The target is a DUF5133 domain-containing protein from Streptomyces.

Target sequence: MLMPHPEVLRRLLAEYEAAAVDEPAGATGEPGPRTRDLAYTLCVSTGTRDVRRALEAARRQLADALEPAPVPGGAHAGVAD

Starting antibody Fv, numbered sequentially along each chain: VH: QVQLQESGPGLVKPSETLSLTCTVSGFSISFSLWHWVRQAPGKGLEWLGVIFPNGFAEYNTPFTSRLTISVDTSKNQFSLKLSSVTAADTAVYYCARDTQGEFQHWGQGTLVTVSS VL: EIVLTQSPDFQSVTPKEKVTITCRASQSVSKDLHWYQQKPDQSPKLLIKHASESVSGIPSRFSGSGSGTDFTLTINSLEAEDAATYYCQQSRGLPSTFGQGTKLEIK

Predicted starting complex, target first:
């Protein structure tokens, strides 16, 4: 499964974090129902097996998407990068 | 409450394309996986395919050459197109929301008849 | 593809009896097995998720058990309204698959 576009991933992550605030973990640490559903969607969308790994993957991909590719033809176009 | 509603023509001619839309209300289509399932009259449930939040789709093997599932996030809808239909494609078509693998919400179903 | 085989295909039952329906998977699906009830001209309705987890709004007489390849749906003290067709569904692998269905009718 391919990783979602950064815009979709950003929305999923934000919605998960909002749900976690709205639905504090129960006495045994289990998340609320909306949080669990969003964790699943994050997991399948990132190809990971648990929400912690899904969050790491999502945050890493969003950080990478904020690093735009070098612009061809700029002042440093003659440099090897 | 999350609600799903199938819409589209109830009668399709052989060799033409069956086209259905599922309209989702009460929930953003970007936050779940969405499925199409059909049921021929008097028969069991047959899974057709799924669409992911990023617009990627996976299809049941017999349908890979004829089936397209797509999403329109601006309308909160996802759609099914099944090309080259025959009488064997006559069925009730359901859309469904995948919450954690289970289908918690279903549309009411729409009968599509393939007939001359 | 993971094939789900239900047993029995059909059962005629008396109210207040205990009913057991089985679903066998051709390979392990862990706990990713869900049960649905479908009445004539209606959409399927989720009864049990993840083999044994209860679903809000479903009567407590419905319960599920199993893991891996062998799963059971139990209806304790059957009621007349439970006449329906029952399906298992696995979500472990794509394509997702359904069992062939078990039809229950009331004597």
């Amino acid at each position: 499964m391919l990783m979602p576009h950064p815009e979709v991933l950003r929305r999923l992550l934000a919605e998960y974090e909002a749900a976690a605030v709205d639905e504090p973990a129960g006495a045994t640490g289990e998340p609320g129902p909306r949080t669990r559903d969003l964790a699943y969607t994050l997991c399948v969308s990132t190809g990971t097996r648990d929400v912690r790994r899904a969050l790491e993957a999502a945050r890493r991909q969003l950080a990478d998407a904020l690093e735009p590719a070098p612009v061809p033809g700029g002042a440093h176009a003659g440099v090897a990068d | 409450q999350v609600q799903l509603q199938e819409s589209g023509p109830g009668l399709v001619k052989p060799s033409e394309t069956l086209s259905l839309t599922c309209t989702v209300s009460g929930f953003s289509i970007s936050f779940s996986l969405w499925h199409w399932v059909r049921q021929a009259p008097g028969k069991g449930l047959e899974w057709l395919g799924v669409i992911f939040p990023n617009g990627f789709a996976e299809y049941n093997t017999p349908f890979t050459s004829r089936l397209t599932i797509s999403v329109d996030t601006s309308k909160n809808q996802f759609s099914l197109k099944l090309s080259s239909v025959t009488a064997a494609d006559t069925a009730v078509y359901y859309c469904a929301r995948d919450t954690q693998g289970e289908f918690q919400h279903w549309g009411q179903g729409t009968l599509v008849t393939v007939s001359s | 593809e993971i094939v789900l085989t239900q047993s029995p295909d059909f059962q005629s039952v008396t109210p207040k009896e205990k009913v057991t329906i089985t679903c066998r998977a051709s390979q392990s699906v862990s706990k990713d097995l869900h049960w649905y009830q479908q009445k004539p001209d209606q959409s399927p309705k989720l009864l049990i998720k993840h083999a044994s987890e209860s679903v809000s709004g479903i009567p407590s007489r419905f319960s599920g058990s199993g893991s891996g390849t062998d799963f059971t749906l139990t209806i304790n003290s059957l009621e007349a309204e439970d006449a329906a067709t029952y399906y298992c569904q696995q979500s472990r692998g794509l394509p997702s698959t359904f069992g062939q269905g078990t039809k229950l009718e009331i004597k």

All structures and binding effects here are computed predictions, not laboratory measurements.

Round 1 tries heavy F31Y. The phenylalanine rests against target R11, L12, E15 and L38, and its backbone hydrogen-bonds to T41. Is the variant predicted to bind more tightly or more loosely than the start?

Result: More loosely. No reliable pose emerges, but the added hydroxyl may suit the target's leucines poorly.

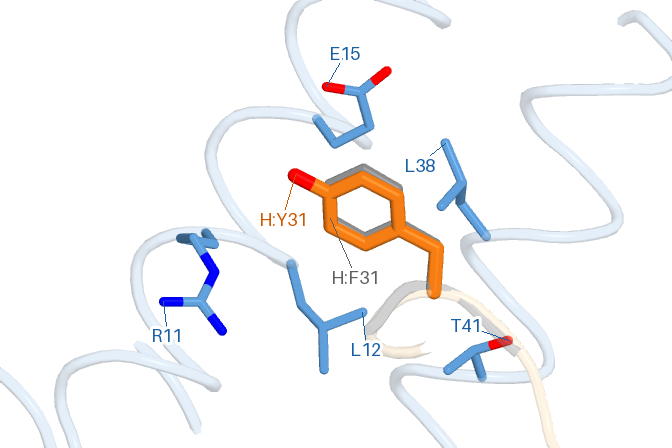
Heavy F31Y, with the old side chain gray, the new one orange, and target R11, L12, E15, L38 and T41 blue. Dashes in these pictures mark polar contacts in a single prediction; some don't hold up in repeat predictions, and the text doesn't count them.

Round 2 tries heavy Q100F. The glutamine lies against target R36 and Y40 and hydrogen-bonds to D37. How does modelled binding compare with the start?

Result: It is far weaker. The pose is uncertain, though phenylalanine's inability to make that hydrogen bond probably contributes.

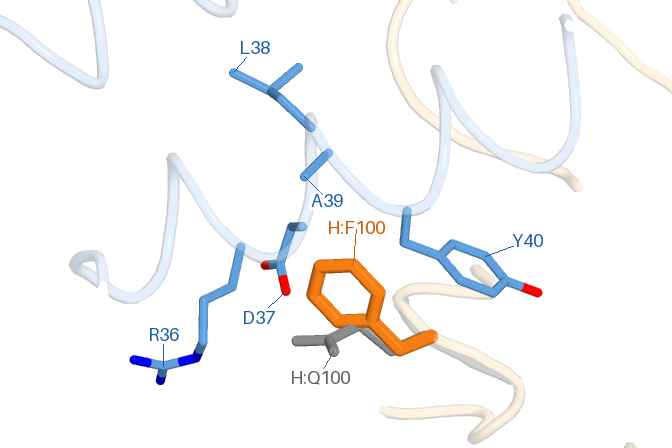
Heavy Q100F, overlaid on the earlier pose, with target R36 through Y40.

Round 3 pairs heavy S30V with heavy E58Q. The serine hydrogen-bonds to target R11, while the glutamate has no lasting contact. Is predicted binding gained or reduced?

Result: Gained, and both substitutions carry forward. Heavy V30 grazes target R11 and L12, heavy Q58 finds no stable partner, and heavy Q100 now also presses against target D37. Valine may suit this partly nonpolar patch, but the round cannot separate the two substitutions.

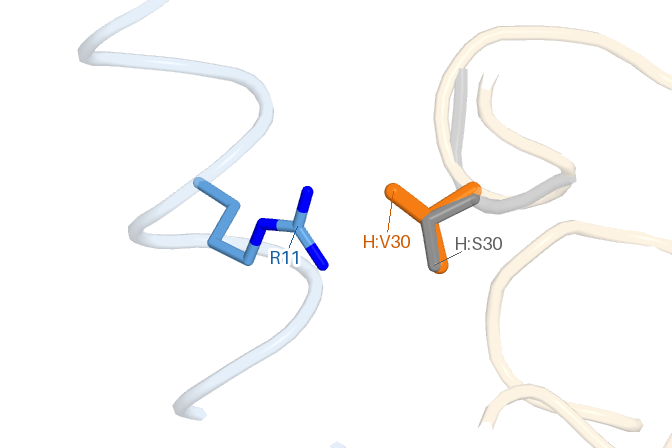
Heavy S30V beside target R11, with the old binder overlaid on the new pose.

Round 4 combines heavy F31L and Q58Y. The phenylalanine sits among target R11, L12, E15 and L38, and the glutamine has no regular partner. Would you expect an improvement on the best design so far?

Result: No, a large predicted step backward. Leucine keeps the same neighbours and the backbone bond to target T41, and tyrosine makes no lasting contact. The pose moves, however: heavy V30 meets target V8, light K49 nears the similarly positive target R36, and heavy G101 loses its backbone bond to target Y40. Leucine may fill the ring's space poorly, though either substitution could be responsible.

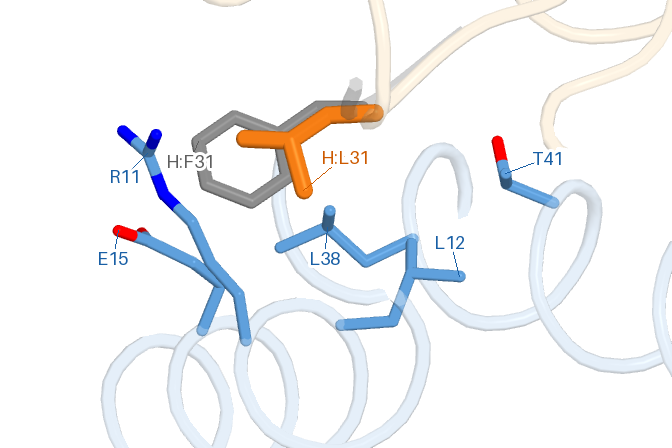
Heavy F31L among target R11, L12, E15, L38 and T41.

Round 5 makes heavy A57T and Q58E, replacing residues that have no persistent contact with the target. Is modelled binding tighter or looser than in the best design so far?

Result: Looser. Neither new residue engages the target consistently, so the contacts leave this unexplained.

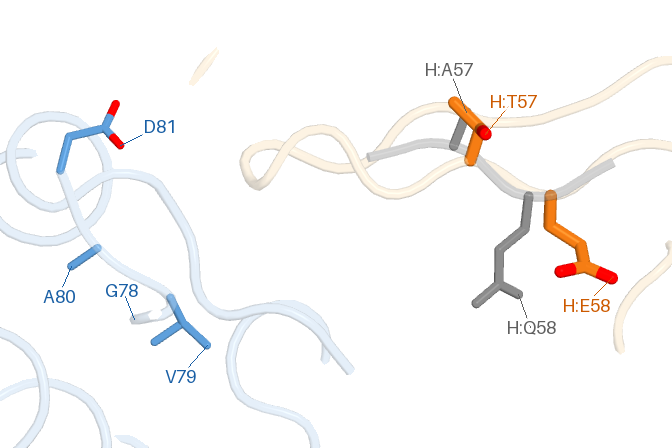
Heavy A57T and Q58E, with target G78, V79, A80 and D81.

Round 6 tries heavy L33I, where leucine leans on target V44. How is the variant expected to bind compared with the best design so far?

Result: More weakly. Isoleucine still meets target V44, and heavy V30 reaches target V8. These contacts offer no clear reason for the loss.

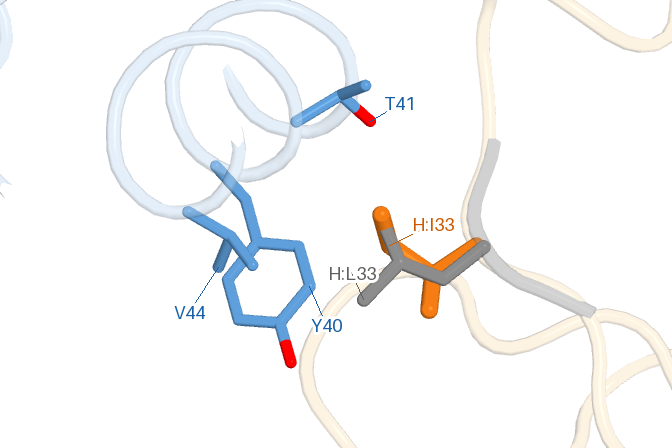
Heavy L33I beside target Y40, T41 and V44.

Round 7 tries heavy T99A, where threonine only brushes target D37 and Y40. Is computed binding gained or reduced?

Result: Gained, and the substitution stays. Alanine touches the same pair just as lightly, but the pose adjusts, bringing heavy T73 against target M3 and light K49 near target R36. A smaller side chain may let the antibody settle better, despite that pairing of positive charges.

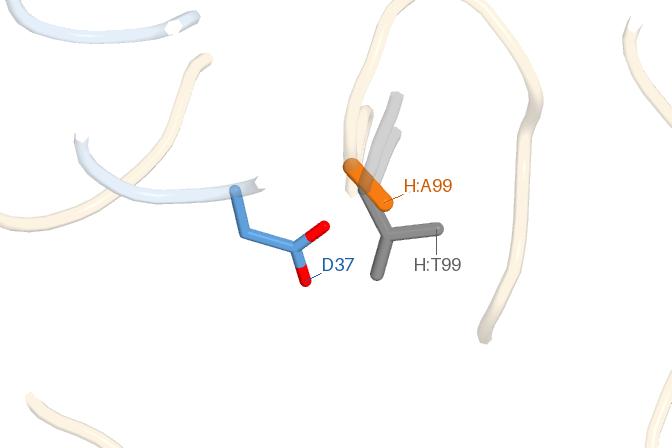
Heavy T99A beside target D37.

Round 8 tries heavy R97I. The arginine, in CDR-H3, forms a salt bridge with target D37. Is this predicted to improve on the best design so far?

Result: No, it is a large step backward. The variant cannot be placed with confidence, but isoleucine has no charge to offer the aspartate, which is the likely cost.

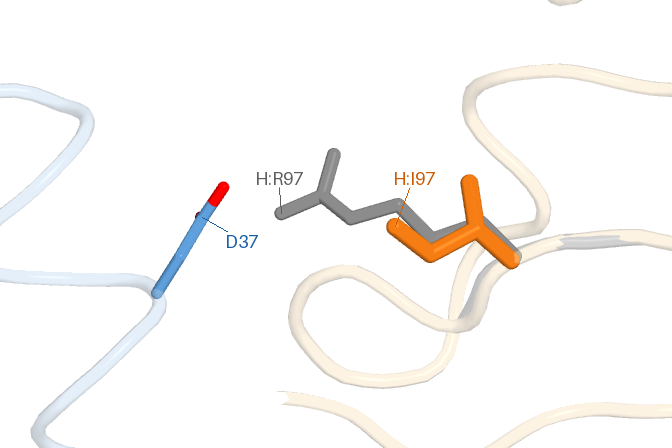
Heavy R97I, overlaid on the earlier pose, with target D37.

Round 9 tries heavy D98E. The aspartate lies against target Y40 and hydrogen-bonds to it. Relative to the best design so far, is predicted binding tighter or looser?

Result: Much looser. Glutamate keeps both interactions, but the antibody repositions. Heavy N54 gains a bond to the backbone of target L2, while heavy T73 leaves target M3 and heavy G101 loses its bond to target Y40. The extra methylene seems to disturb a close fit.

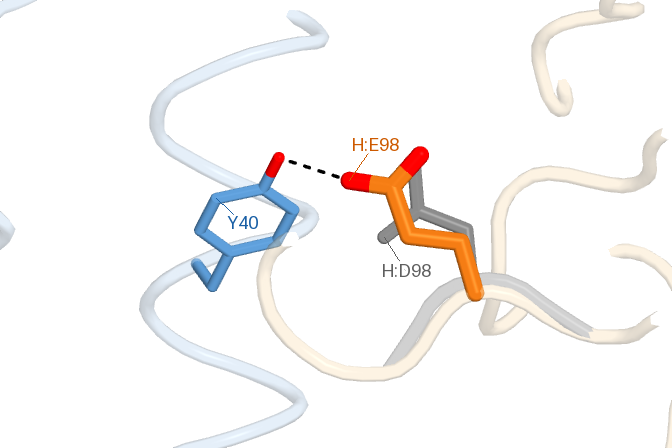
Heavy D98E beside target Y40.

Round 10 tries heavy Q100P. The glutamine nestles against target R36, D37 and Y40, hydrogen-bonding to D37. How does modelled binding compare with the best design so far?

Result: It is far weaker, with no dependable pose. Proline cannot donate that hydrogen bond and may also distort the loop.

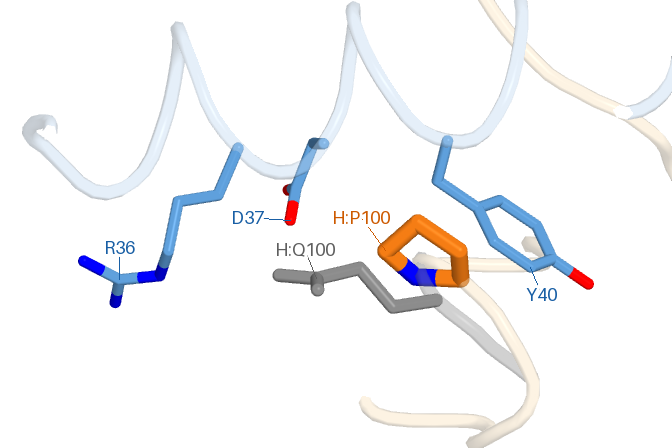
Heavy Q100P, overlaid on the earlier pose, with target R36, D37 and Y40.

Round 11 tries heavy D98Y, replacing the aspartate that touches and hydrogen-bonds to target Y40. Is predicted binding gained or reduced?

Result: Sharply reduced. The pose is unresolved, but together with the glutamate variant, this suggests little room for a larger side chain.

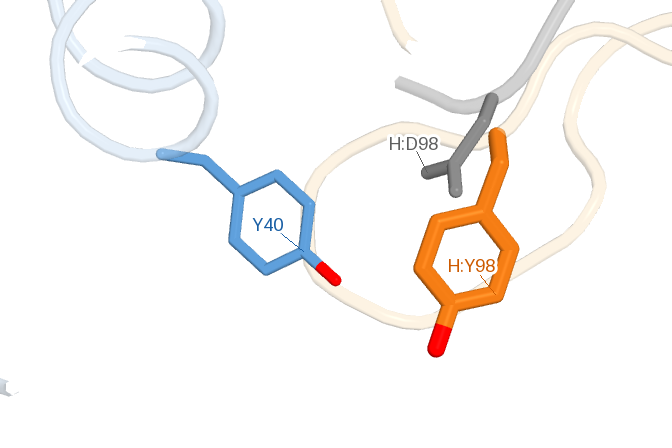
Heavy D98Y beside target Y40.

Round 12 tries heavy Q100E, exchanging the amide that bonds to target D37 for a similarly shaped acid. Should we expect an improvement on the best design so far?

Result: No, a large predicted setback. Glutamate stays against target R36 and Y40 but leaves D37. In the altered pose, both it and light E53 form salt bridges with target R36, heavy N54 meets target P4, and heavy T73 comes away from target M3. Target D37 probably repels the new acid, and the added bridges apparently cannot compensate.

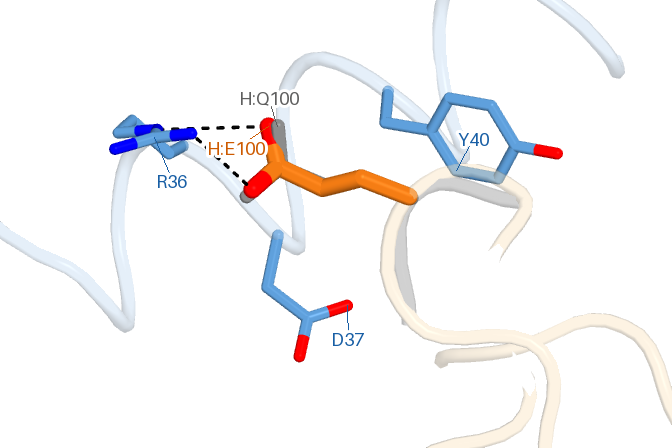
Heavy Q100E with target R36, D37 and Y40.

Round 13 tries heavy F52L in CDR-H2, where the ring currently rests on target V44. Is modelled binding tighter or looser than in the best design so far?

Result: Tighter, and the substitution is kept. Leucine retains that contact, heavy L33 now reaches target T41, and heavy T73 gains a hydrogen bond to the backbone of target M1. The smaller side chain plausibly allows a closer approach.

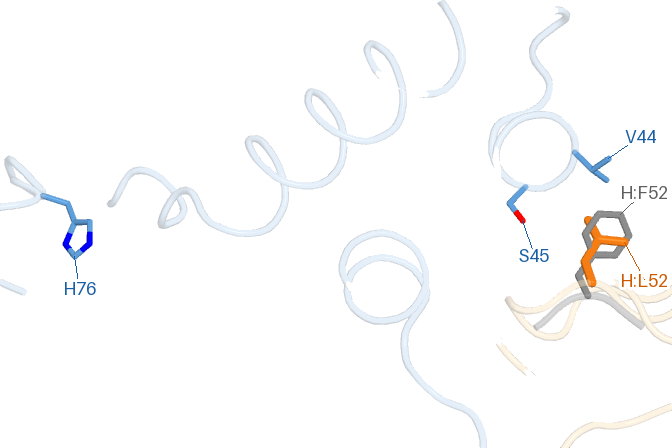
Heavy F52L with target V44, S45 and H76.

Round 14 revisits heavy L33I, with leucine now touching both target T41 and V44. How is the variant expected to bind compared with the best design so far?

Result: About the same, so leucine stays. Isoleucine keeps target V44 but loses T41. This substitution is unfavorable in round 6, so its effect appears to depend on its surroundings.

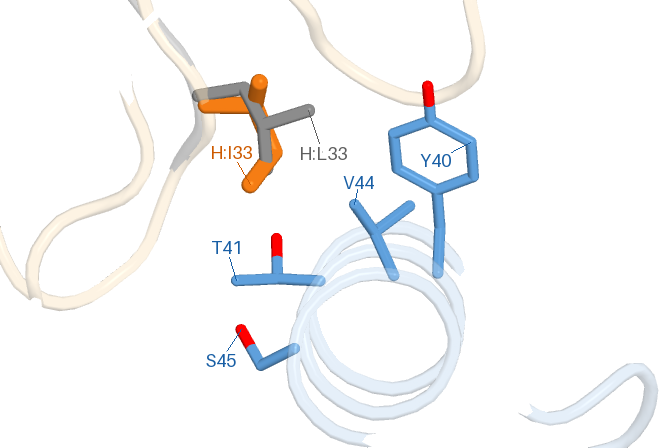
Heavy L33I with target Y40, T41, V44 and S45.

Round 15 combines heavy V30E and G101S. The valine lies against target M3 and R11, and the glycine's backbone bonds to target Y40. Is computed binding gained or reduced?

Result: Reduced. Glutamate forms a salt bridge with target R11 but leaves M3, while serine keeps the backbone bond and adds packing against target Y40. Heavy N54 no longer rests on target H5, and heavy D72 and T73 each lose a bond to target M1. These losses may outweigh the gains, though neither substitution can be blamed alone.

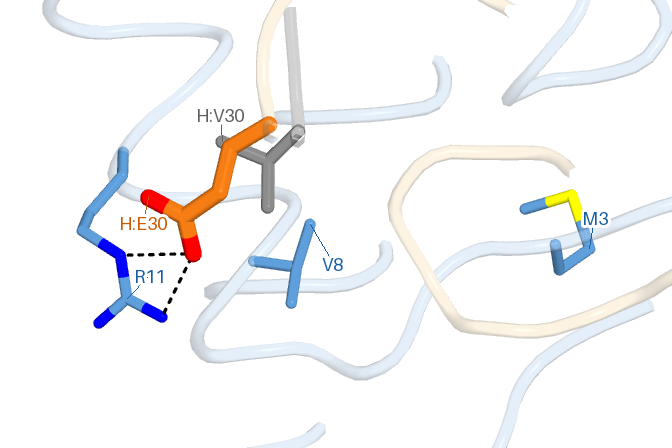
Heavy V30E with target M3, V8 and R11.

Round 16 tries heavy V30S, restoring the starting residue where valine contacts target M3 and R11. Is this predicted to improve on the best design so far?

Result: No, it is a large step backward. Serine hydrogen-bonds to target R11 but gives up M3, and heavy D72 and T73 lose their bonds to target M1. This isolates valine's contribution, which may be to hold the target's N-terminus against the framework.

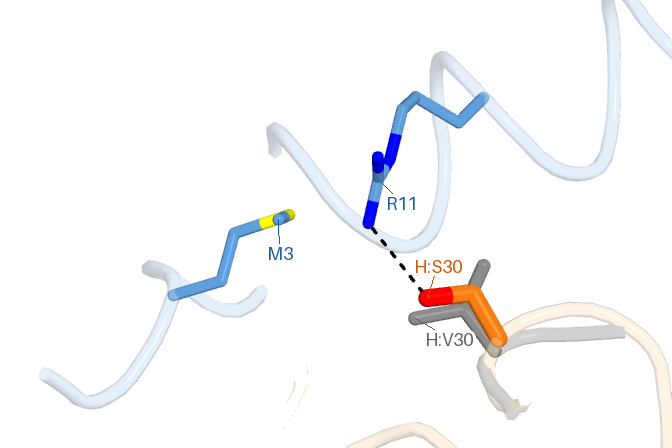
Heavy V30S with target M3 and R11.

The best design overall carries heavy S30V, F52L, E58Q and T99A. It has a confidently modelled interface and is predicted to bind far better than the start.

Its sequence: VH: QVQLQESGPGLVKPSETLSLTCTVSGFSIVFSLWHWVRQAPGKGLEWLGVILPNGFAQYNTPFTSRLTISVDTSKNQFSLKLSSVTAADTAVYYCARDAQGEFQHWGQGTLVTVSS VL: EIVLTQSPDFQSVTPKEKVTITCRASQSVSKDLHWYQQKPDQSPKLLIKHASESVSGIPSRFSGSGSGTDFTLTINSLEAEDAATYYCQQSRGLPSTFGQGTKLEIK

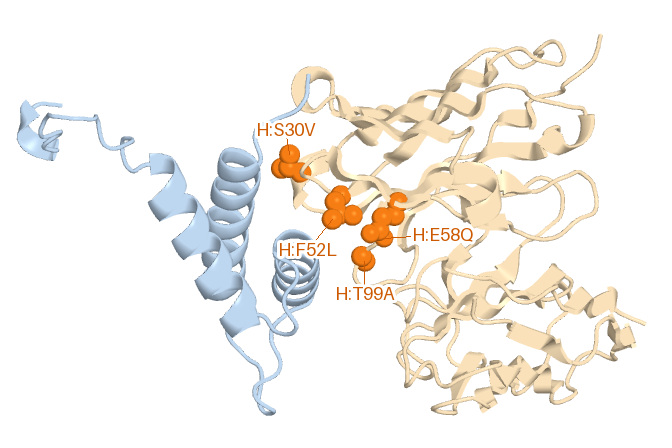
The whole final complex, with the target pale blue, the binder pale orange, and side chains that differ from the start as orange spheres.

What, then, does this target want? Around target D37 and Y40, the predictions favor a closely fitted, polar CDR-H3: positive heavy R97 and the neutral amide of heavy Q100 for the aspartate, short heavy D98 and the backbone of heavy G101 for the tyrosine, and small heavy A99 among them.

Elsewhere they favor nonpolar side chains of suitable size: aromatic heavy F31 against target L12 and L38, leucines at heavy 33 and 52 against target V44, and heavy V30 against target M3 and R11. Hydrogen bonds complete the interface, from heavy S28 to target R11, heavy N54 to target H5, and heavy D72 and T73 to the target's N-terminal backbone.

The predictions argue against tyrosine at heavy 31, serine at heavy 30, losing the charge at heavy 97, enlarging heavy 98, or giving up the amide at heavy 100. They also caution against counting on a new salt bridge when it comes at the expense of existing contacts.